The target is human interleukin-19: LRRCLISTDMHHIEESFQEIKRAIQAKDTFPNVTILSTLETLQIIKPLDVCCVTKNLLAFYVDRVFKDHQEPNPKILRKISSIANSFLYMQKTLRQCQEQRQCHCRQEATNATRVIHDNYDQLEVHAAAIKSLGELDVFLAWINKNHEVMFSA

The starting minibinder is: SREERADQTLLLVQRLLHRLRREVRAGASPEVVRRIQAAIRAAFAEFRRLTGGKDLDEEQFLRSYLDNP

Predicted structure:
Amino acid sequence: LRRCLISTDMHHIEESFQEIKRAIQAKDTFPNVTILSTLETLQIIKPLDVCCVTKNLLAFYVDRVFKDHQEPNPKILRKISSIANSFLYMQKTLRQCQEQRQCHCRQEATNATRVIHDNYDQLEVHAAAIKSLGELDVFLAWINKNHEVMFSA
Amino acid sequence: SREERADQTLLLVQRLLHRLRREVRAGASPEVVRRIQAAIRAAFAEFRRLTGGKDLDEEQFLRSYLDNP
């Protein structure tokens, strides 16, 4: 099997996020709530679960967070756009790899994703978007932790 | 300056993308949608001209937003 996540995409995303992290997280008006909460507590990880959660969270960011956010600082907007492009590439890479390995969502992974969408829906949309952008460090840390499991089989 | 124009153009692209999303959700006619999409393409082409195309792969980015607003 071929490697399904491109390490260069992850490095670029991490570098770009570090440049804007402080500014984005400073705008979070709900610091005691975590939208990605179930990601932090999801402890039973099998390769299929990692594939499913990664696919669903990439879609969450691409379909909701990046499209909902309105960024007034054009320098920050450039970095967000670059990160979004990298997420689109990761979606493409993951789709290509699924032809050789079925990415089936178990109920626990599906439920974890549903809770994330519910958490997002409970906030005003612009506040939810900026908060989710600030939580990229949670998602990226989760990918780094679980990346070897997903692609080592 | 050139950098300031690029910044303002990117902000314009963002505003137009959000307008497109609102109009599609509101059931705007294909003619209205095509007009906004044309404005986005023009603004993005200007952004690329001002920045020398350094923020490459924006074509894939724009297609994602234009196709799935």

All structures and effects on binding described here are a model's predictions, plausible but not measured.

## Positions 65 and 67

What comes of Y to F at position 65 and D to E at position 67, in the binder's third helix?

The pair is computed to be favorable and becomes the working design. F65 keeps tyrosine's contact with target K67 and adds target F66 and L88, a greasy patch that may suit a ring without a hydroxyl. Binder position 67 makes no lasting contact, but neither mutation is tested alone.

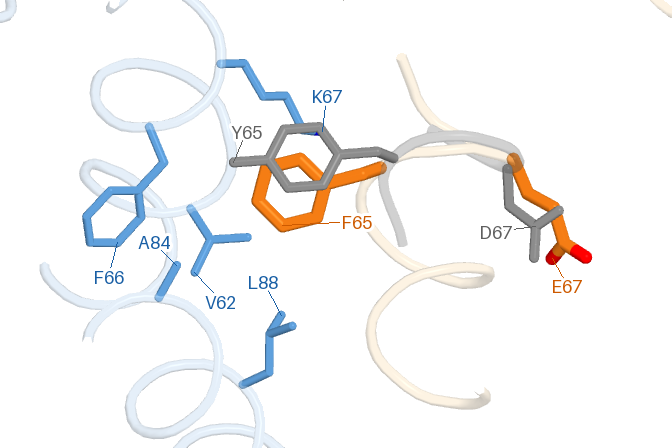
Y to F at 65 and D to E at 67 with target F66, K67 and L88; old side chains are gray, new ones orange and target residues blue. Only one of the repeated predictions is pictured each time, with dashes for its possible hydrogen bonds; the description keeps to bonds found in a majority of the models.

## Positions 3, 34 and 64

How about one mutation per helix: E to D at position 3, R to A at position 34 and S to H at position 64?

The computed effect is neutral, so the working design stays. D3 forms salt bridges with target K75 and R78, and H64 adds packing against target V62, but binder F47 leaves target R78. Position 34 is off the interface.

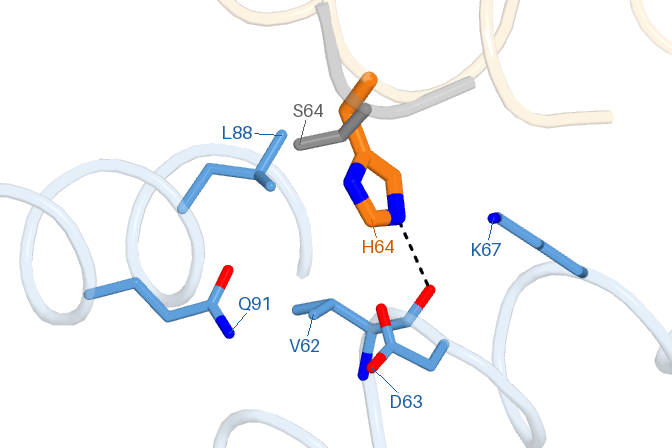
S to H at 64, near target V62, K67 and L88.

## Positions 21, 47 and 65

What follows from R to K at position 21, F to D at position 47 and F to V at position 65, again one per helix?

This mutant is computed to be unfavorable and is dropped. K21 still pairs with target D68 but lacks arginine's hold on target K67. The smaller V65 loses target F66 and L88. D47 trades packing on target R78 for a salt bridge, while binder D7 loses its own, suggesting that the acids compete.

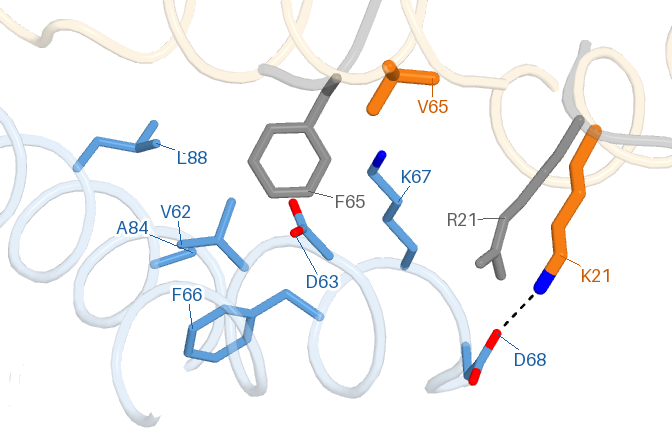
F to V at 65 and R to K at 21, with target F66, K67, D68 and L88.

## Positions 3 and 64

What do E to D at position 3 and S to H at position 64 do with R34 left in place?

They are computed to be neutral and are not kept. D3 again bridges to target K75 and R78, and H64 hydrogen-bonds to target K67. Lost packing, including binder F65 against target L88, may offset these gains.

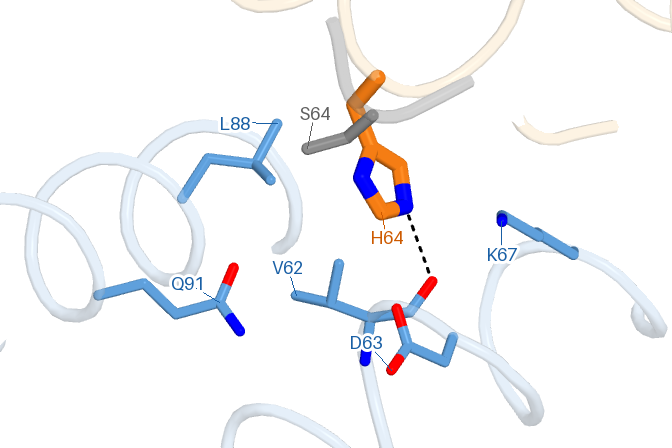
S to H at 64, beside target V62, D63 and K67.

## Positions 21 and 60

How does R to Q at position 21 fare with W replacing Q at position 60, in the third helix?

The mutant is computed to be strongly unfavorable and is discarded. Uncharged Q21 reduces the salt bridge with target D68 to a hydrogen bond. Bulky W60 reaches target K92 and R95 but gives up a hydrogen bond to the backbone of target Y89. Either loss could matter.

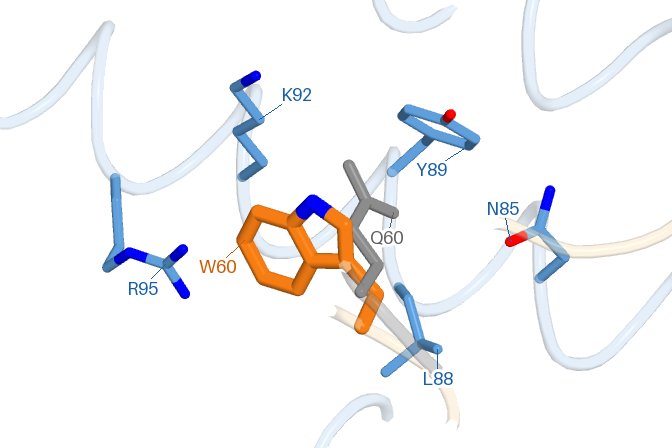
Q to W at 60, with target L88, Y89, K92 and R95.

## Positions 44, 64 and 66

What about F to L at position 44, in the second helix, with S to H at position 64 and L to I at position 66, in the third?

Computed to be favorable, all three enter the working design. H64 lies against target V62 and L88 and hydrogen-bonds to target K67. L44 and I66 have no stable target partner, yet earlier H64 mutants bring no gain, so they may help by adjusting how the helices pack.

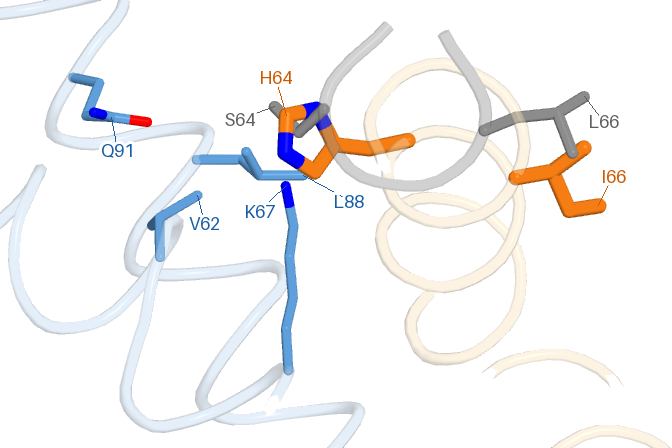
S to H at 64 and L to I at 66, with target V62, K67 and L88.

## Positions 54 and 58

What happens with K to E at position 54, in a loop, and E to A at position 58, in the third helix?

The pair is computed to be slightly favorable and is carried forward. A58 keeps target S81 but lets go of target R78, while neighboring binder D57 gains a hydrogen bond to target S82. E54 has no regular contact, though its charge may suit this arginine- and lysine-rich site.

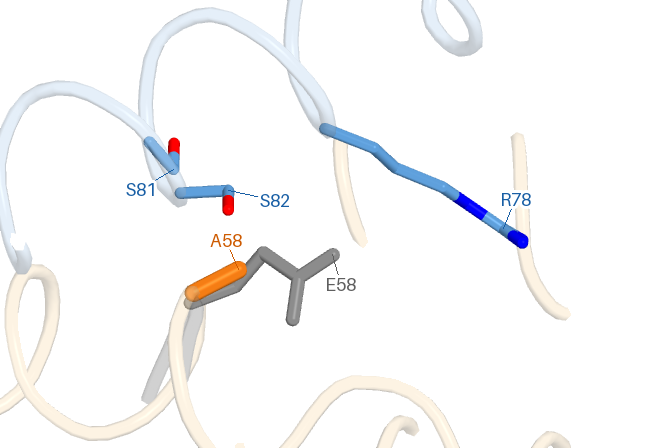
E to A at 58, near target R78, S81 and S82.

## Positions 10 and 64

Where do L to Q at position 10, in the first helix, and H to D at position 64 lead?

The outcome is computed to be neutral, and neither is kept. Q10 preserves leucine's packing and adds a hydrogen bond to target R78. D64 pairs with target K67 but sits near target D63, where repulsion may cancel the benefit.

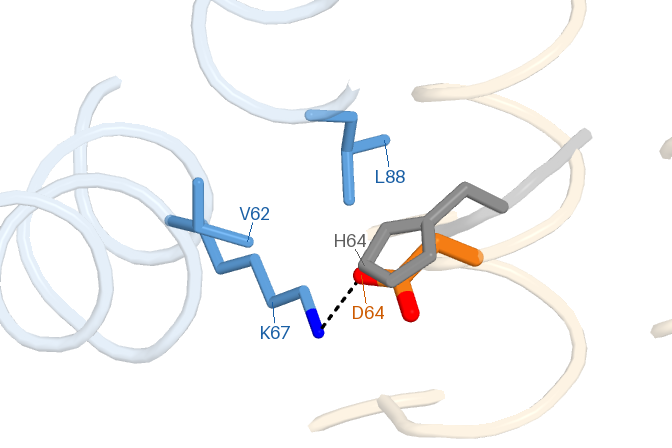
H to D at 64, with target V62, K67 and L88.

## Positions 7, 18 and 21

What if the first helix takes D to I at position 7, H to Y at position 18 and R to W at position 21?

This is computed to be strongly unfavorable and is rejected. The binder can no longer be placed reliably, so its new contacts are unknown. Plausibly it misses the old salt bridges to target K75, R78 and D68, and histidine's hydrogen bonds to the target backbone.

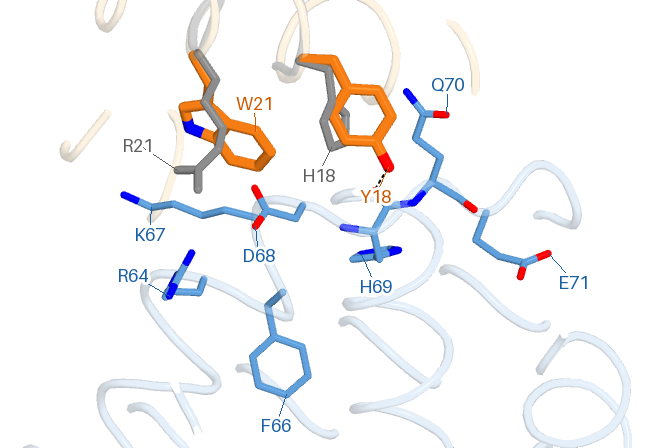
H to Y at 18 and R to W at 21, with target K67, D68, H69 and Q70.

## Positions 14, 44 and 64

How do Q to F at position 14, in the first helix, L to F at position 44 and H to Y at position 64 turn out?

Together they are computed to be unfavorable, and the working design stands. F14 touches target L77 but cannot replace glutamine's hydrogen bond to the backbone of target E71. Y64 hydrogen-bonds to target D63 instead of K67. F44 stays off the interface, so any effect would be indirect.

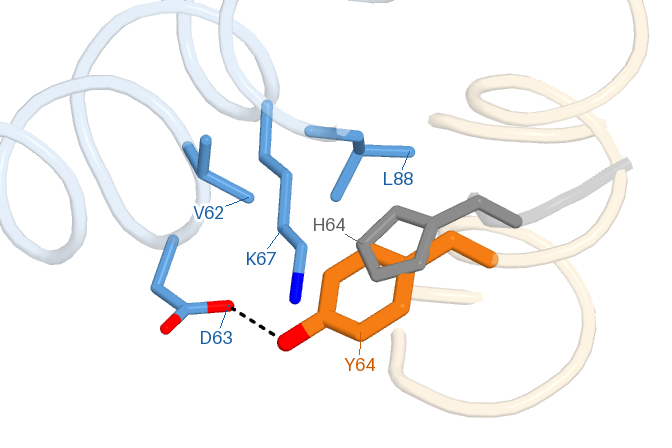
H to Y at 64, among target V62, D63, K67 and L88.

## Positions 6 and 47

What results from A to D at position 6, in the first helix, and F to Q at position 47?

The combination is computed to be unfavorable and is set aside. D6 gains a salt bridge to target R78, but binder D55 loses one, and Q47 lacks phenylalanine's packing on that arginine. Another acid there seems a poor substitute for the ring.

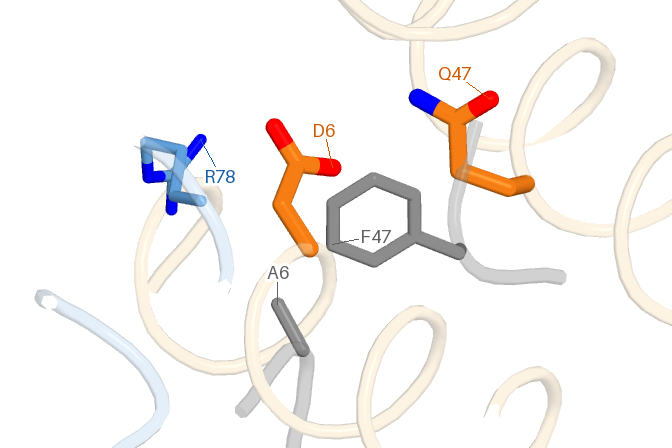
A to D at 6 and F to Q at 47, around target R78.

## Positions 7 and 55

And D to H at position 7 with D to W at position 55, in the loop?

These are computed to be unfavorable and are left behind. H7 rests on target P74 and K75, and W55 on target R78, but the aspartates' salt bridges are gone. Packing apparently cannot replace them, even with binder D57 now pairing with R78.

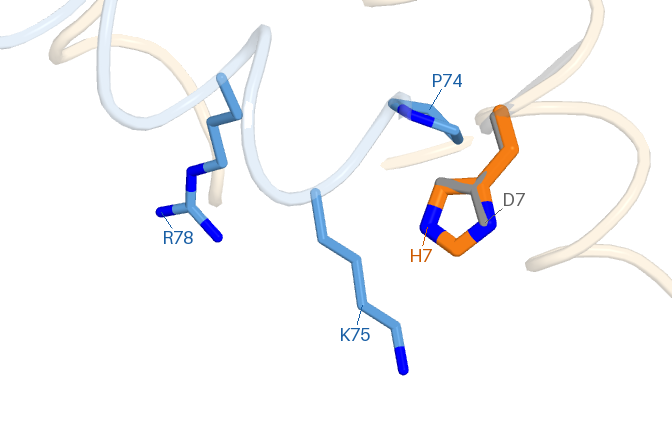
D to H at 7, near target P74, K75 and R78.

## Positions 14 and 64

What does Q to S at position 14 do alongside H to Y at position 64?

The mutant is computed to be neutral and is not adopted. Short S14 only grazes target Q70 and L77, while Y64 still covers target V62 and L88. The earlier setback with Y64 may therefore owe more to F14 or F44.

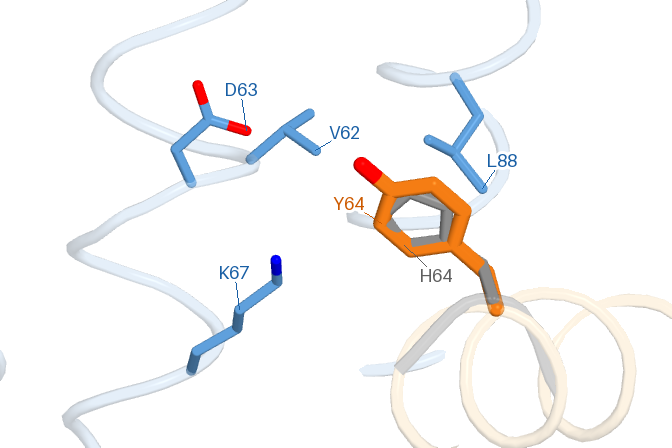
H to Y at 64, beside target V62 and L88.

## Positions 11, 61 and 65

What about L to I at position 11, in the first helix, with F to L at position 61 and F to Y at position 65, in the third?

Computed to be strongly unfavorable, this mutant is dropped. L61 keeps target S81 and A84 but loses target F66, N85 and L88. I11 adds target P72, and Y65 hydrogen-bonds to the backbone of target V62. Losing the broad ring at 61 is a likely cause, though it is not isolated.

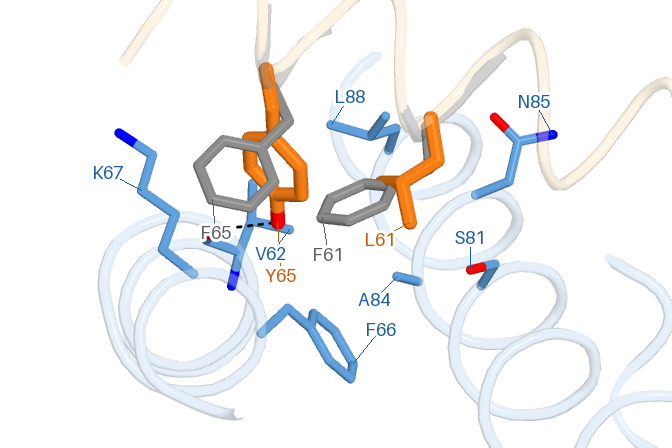
F to L at 61 and F to Y at 65, with target F66, A84, N85 and L88.

## Positions 14 and 65

How does the design respond to Q to N at position 14 and F to E at position 65?

The change is computed to be neutral and is not retained. N14 touches only target L77, and E65 swaps packing on target K67 for a salt bridge. A ring at 65 thus appears dispensable here.

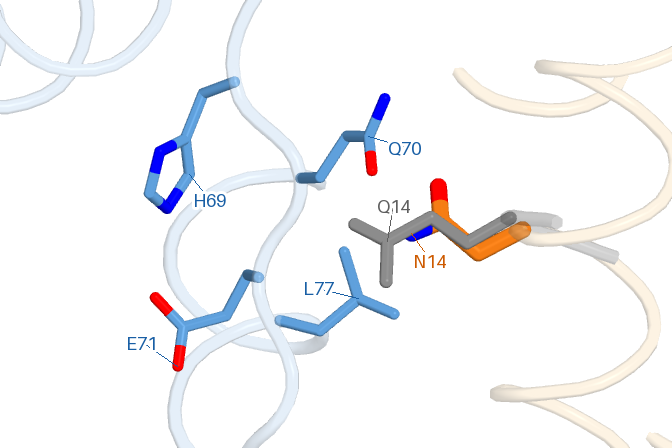
Q to N at 14, near target Q70, E71 and L77.

## Positions 31 and 63

What comes of E to A at position 31, in the second helix, and R to Q at position 63, in the third?

The computed result is neutral, leaving the working design unchanged. Neither position consistently touches the target before or after, which may explain the indifference.

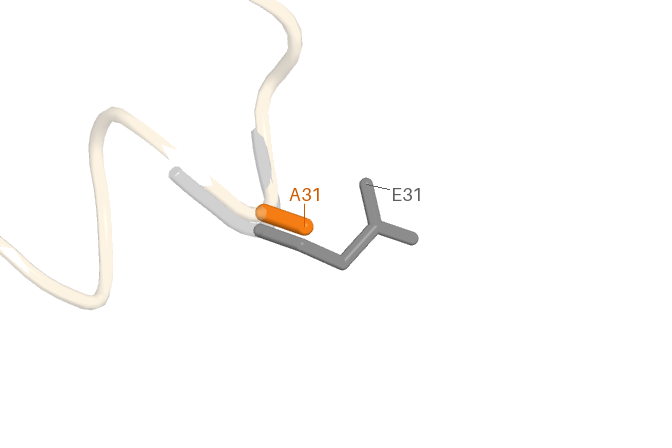
E to A at 31, with no target residue nearby.

## The resulting design

Which design ranks highest, and what does this target want?

The best design carries L44, E54, A58, H64, F65, I66 and E67, and is computed to be far more favorable than the start, with a confidently predicted interface.

Its sequence is: SREERADQTLLLVQRLLHRLRREVRAGASPEVVRRIQAAIRAALAEFRRLTGGEDLDAEQFLRHFIENP

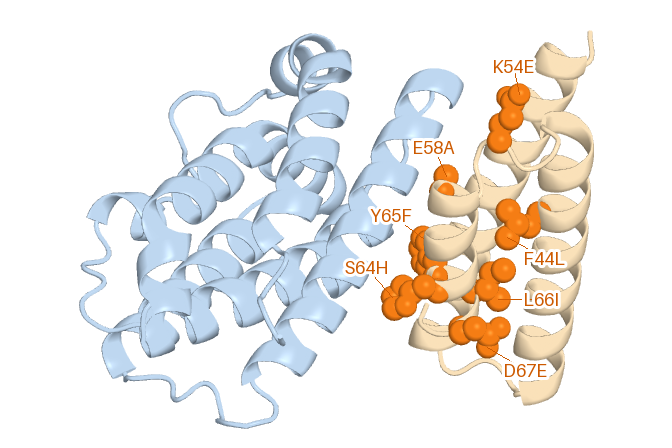
The final complex, with the target pale blue, the binder pale orange and mutated side chains as orange spheres.

The predictions favor acids at binder positions 7 and 55, facing the target's basic K75 and R78 patch, with binder F47 packed against R78. They also favor binder H18 hydrogen-bonding to the target backbone and binder R21 pairing with target D68. On the third helix, they favor an aromatic F61 over target F66, A84 and L88, and a small residue at 58. Binder position 14 tolerates smaller polar side chains, and positions 64 and 65 accept rings or acids.

Because the mutations come in groups, individual roles remain inferences. Still, the predictions argue against replacing the charged anchors with uncharged residues, shrinking F61, putting a bulky ring at 60, or trading F47 for more acid around target R78.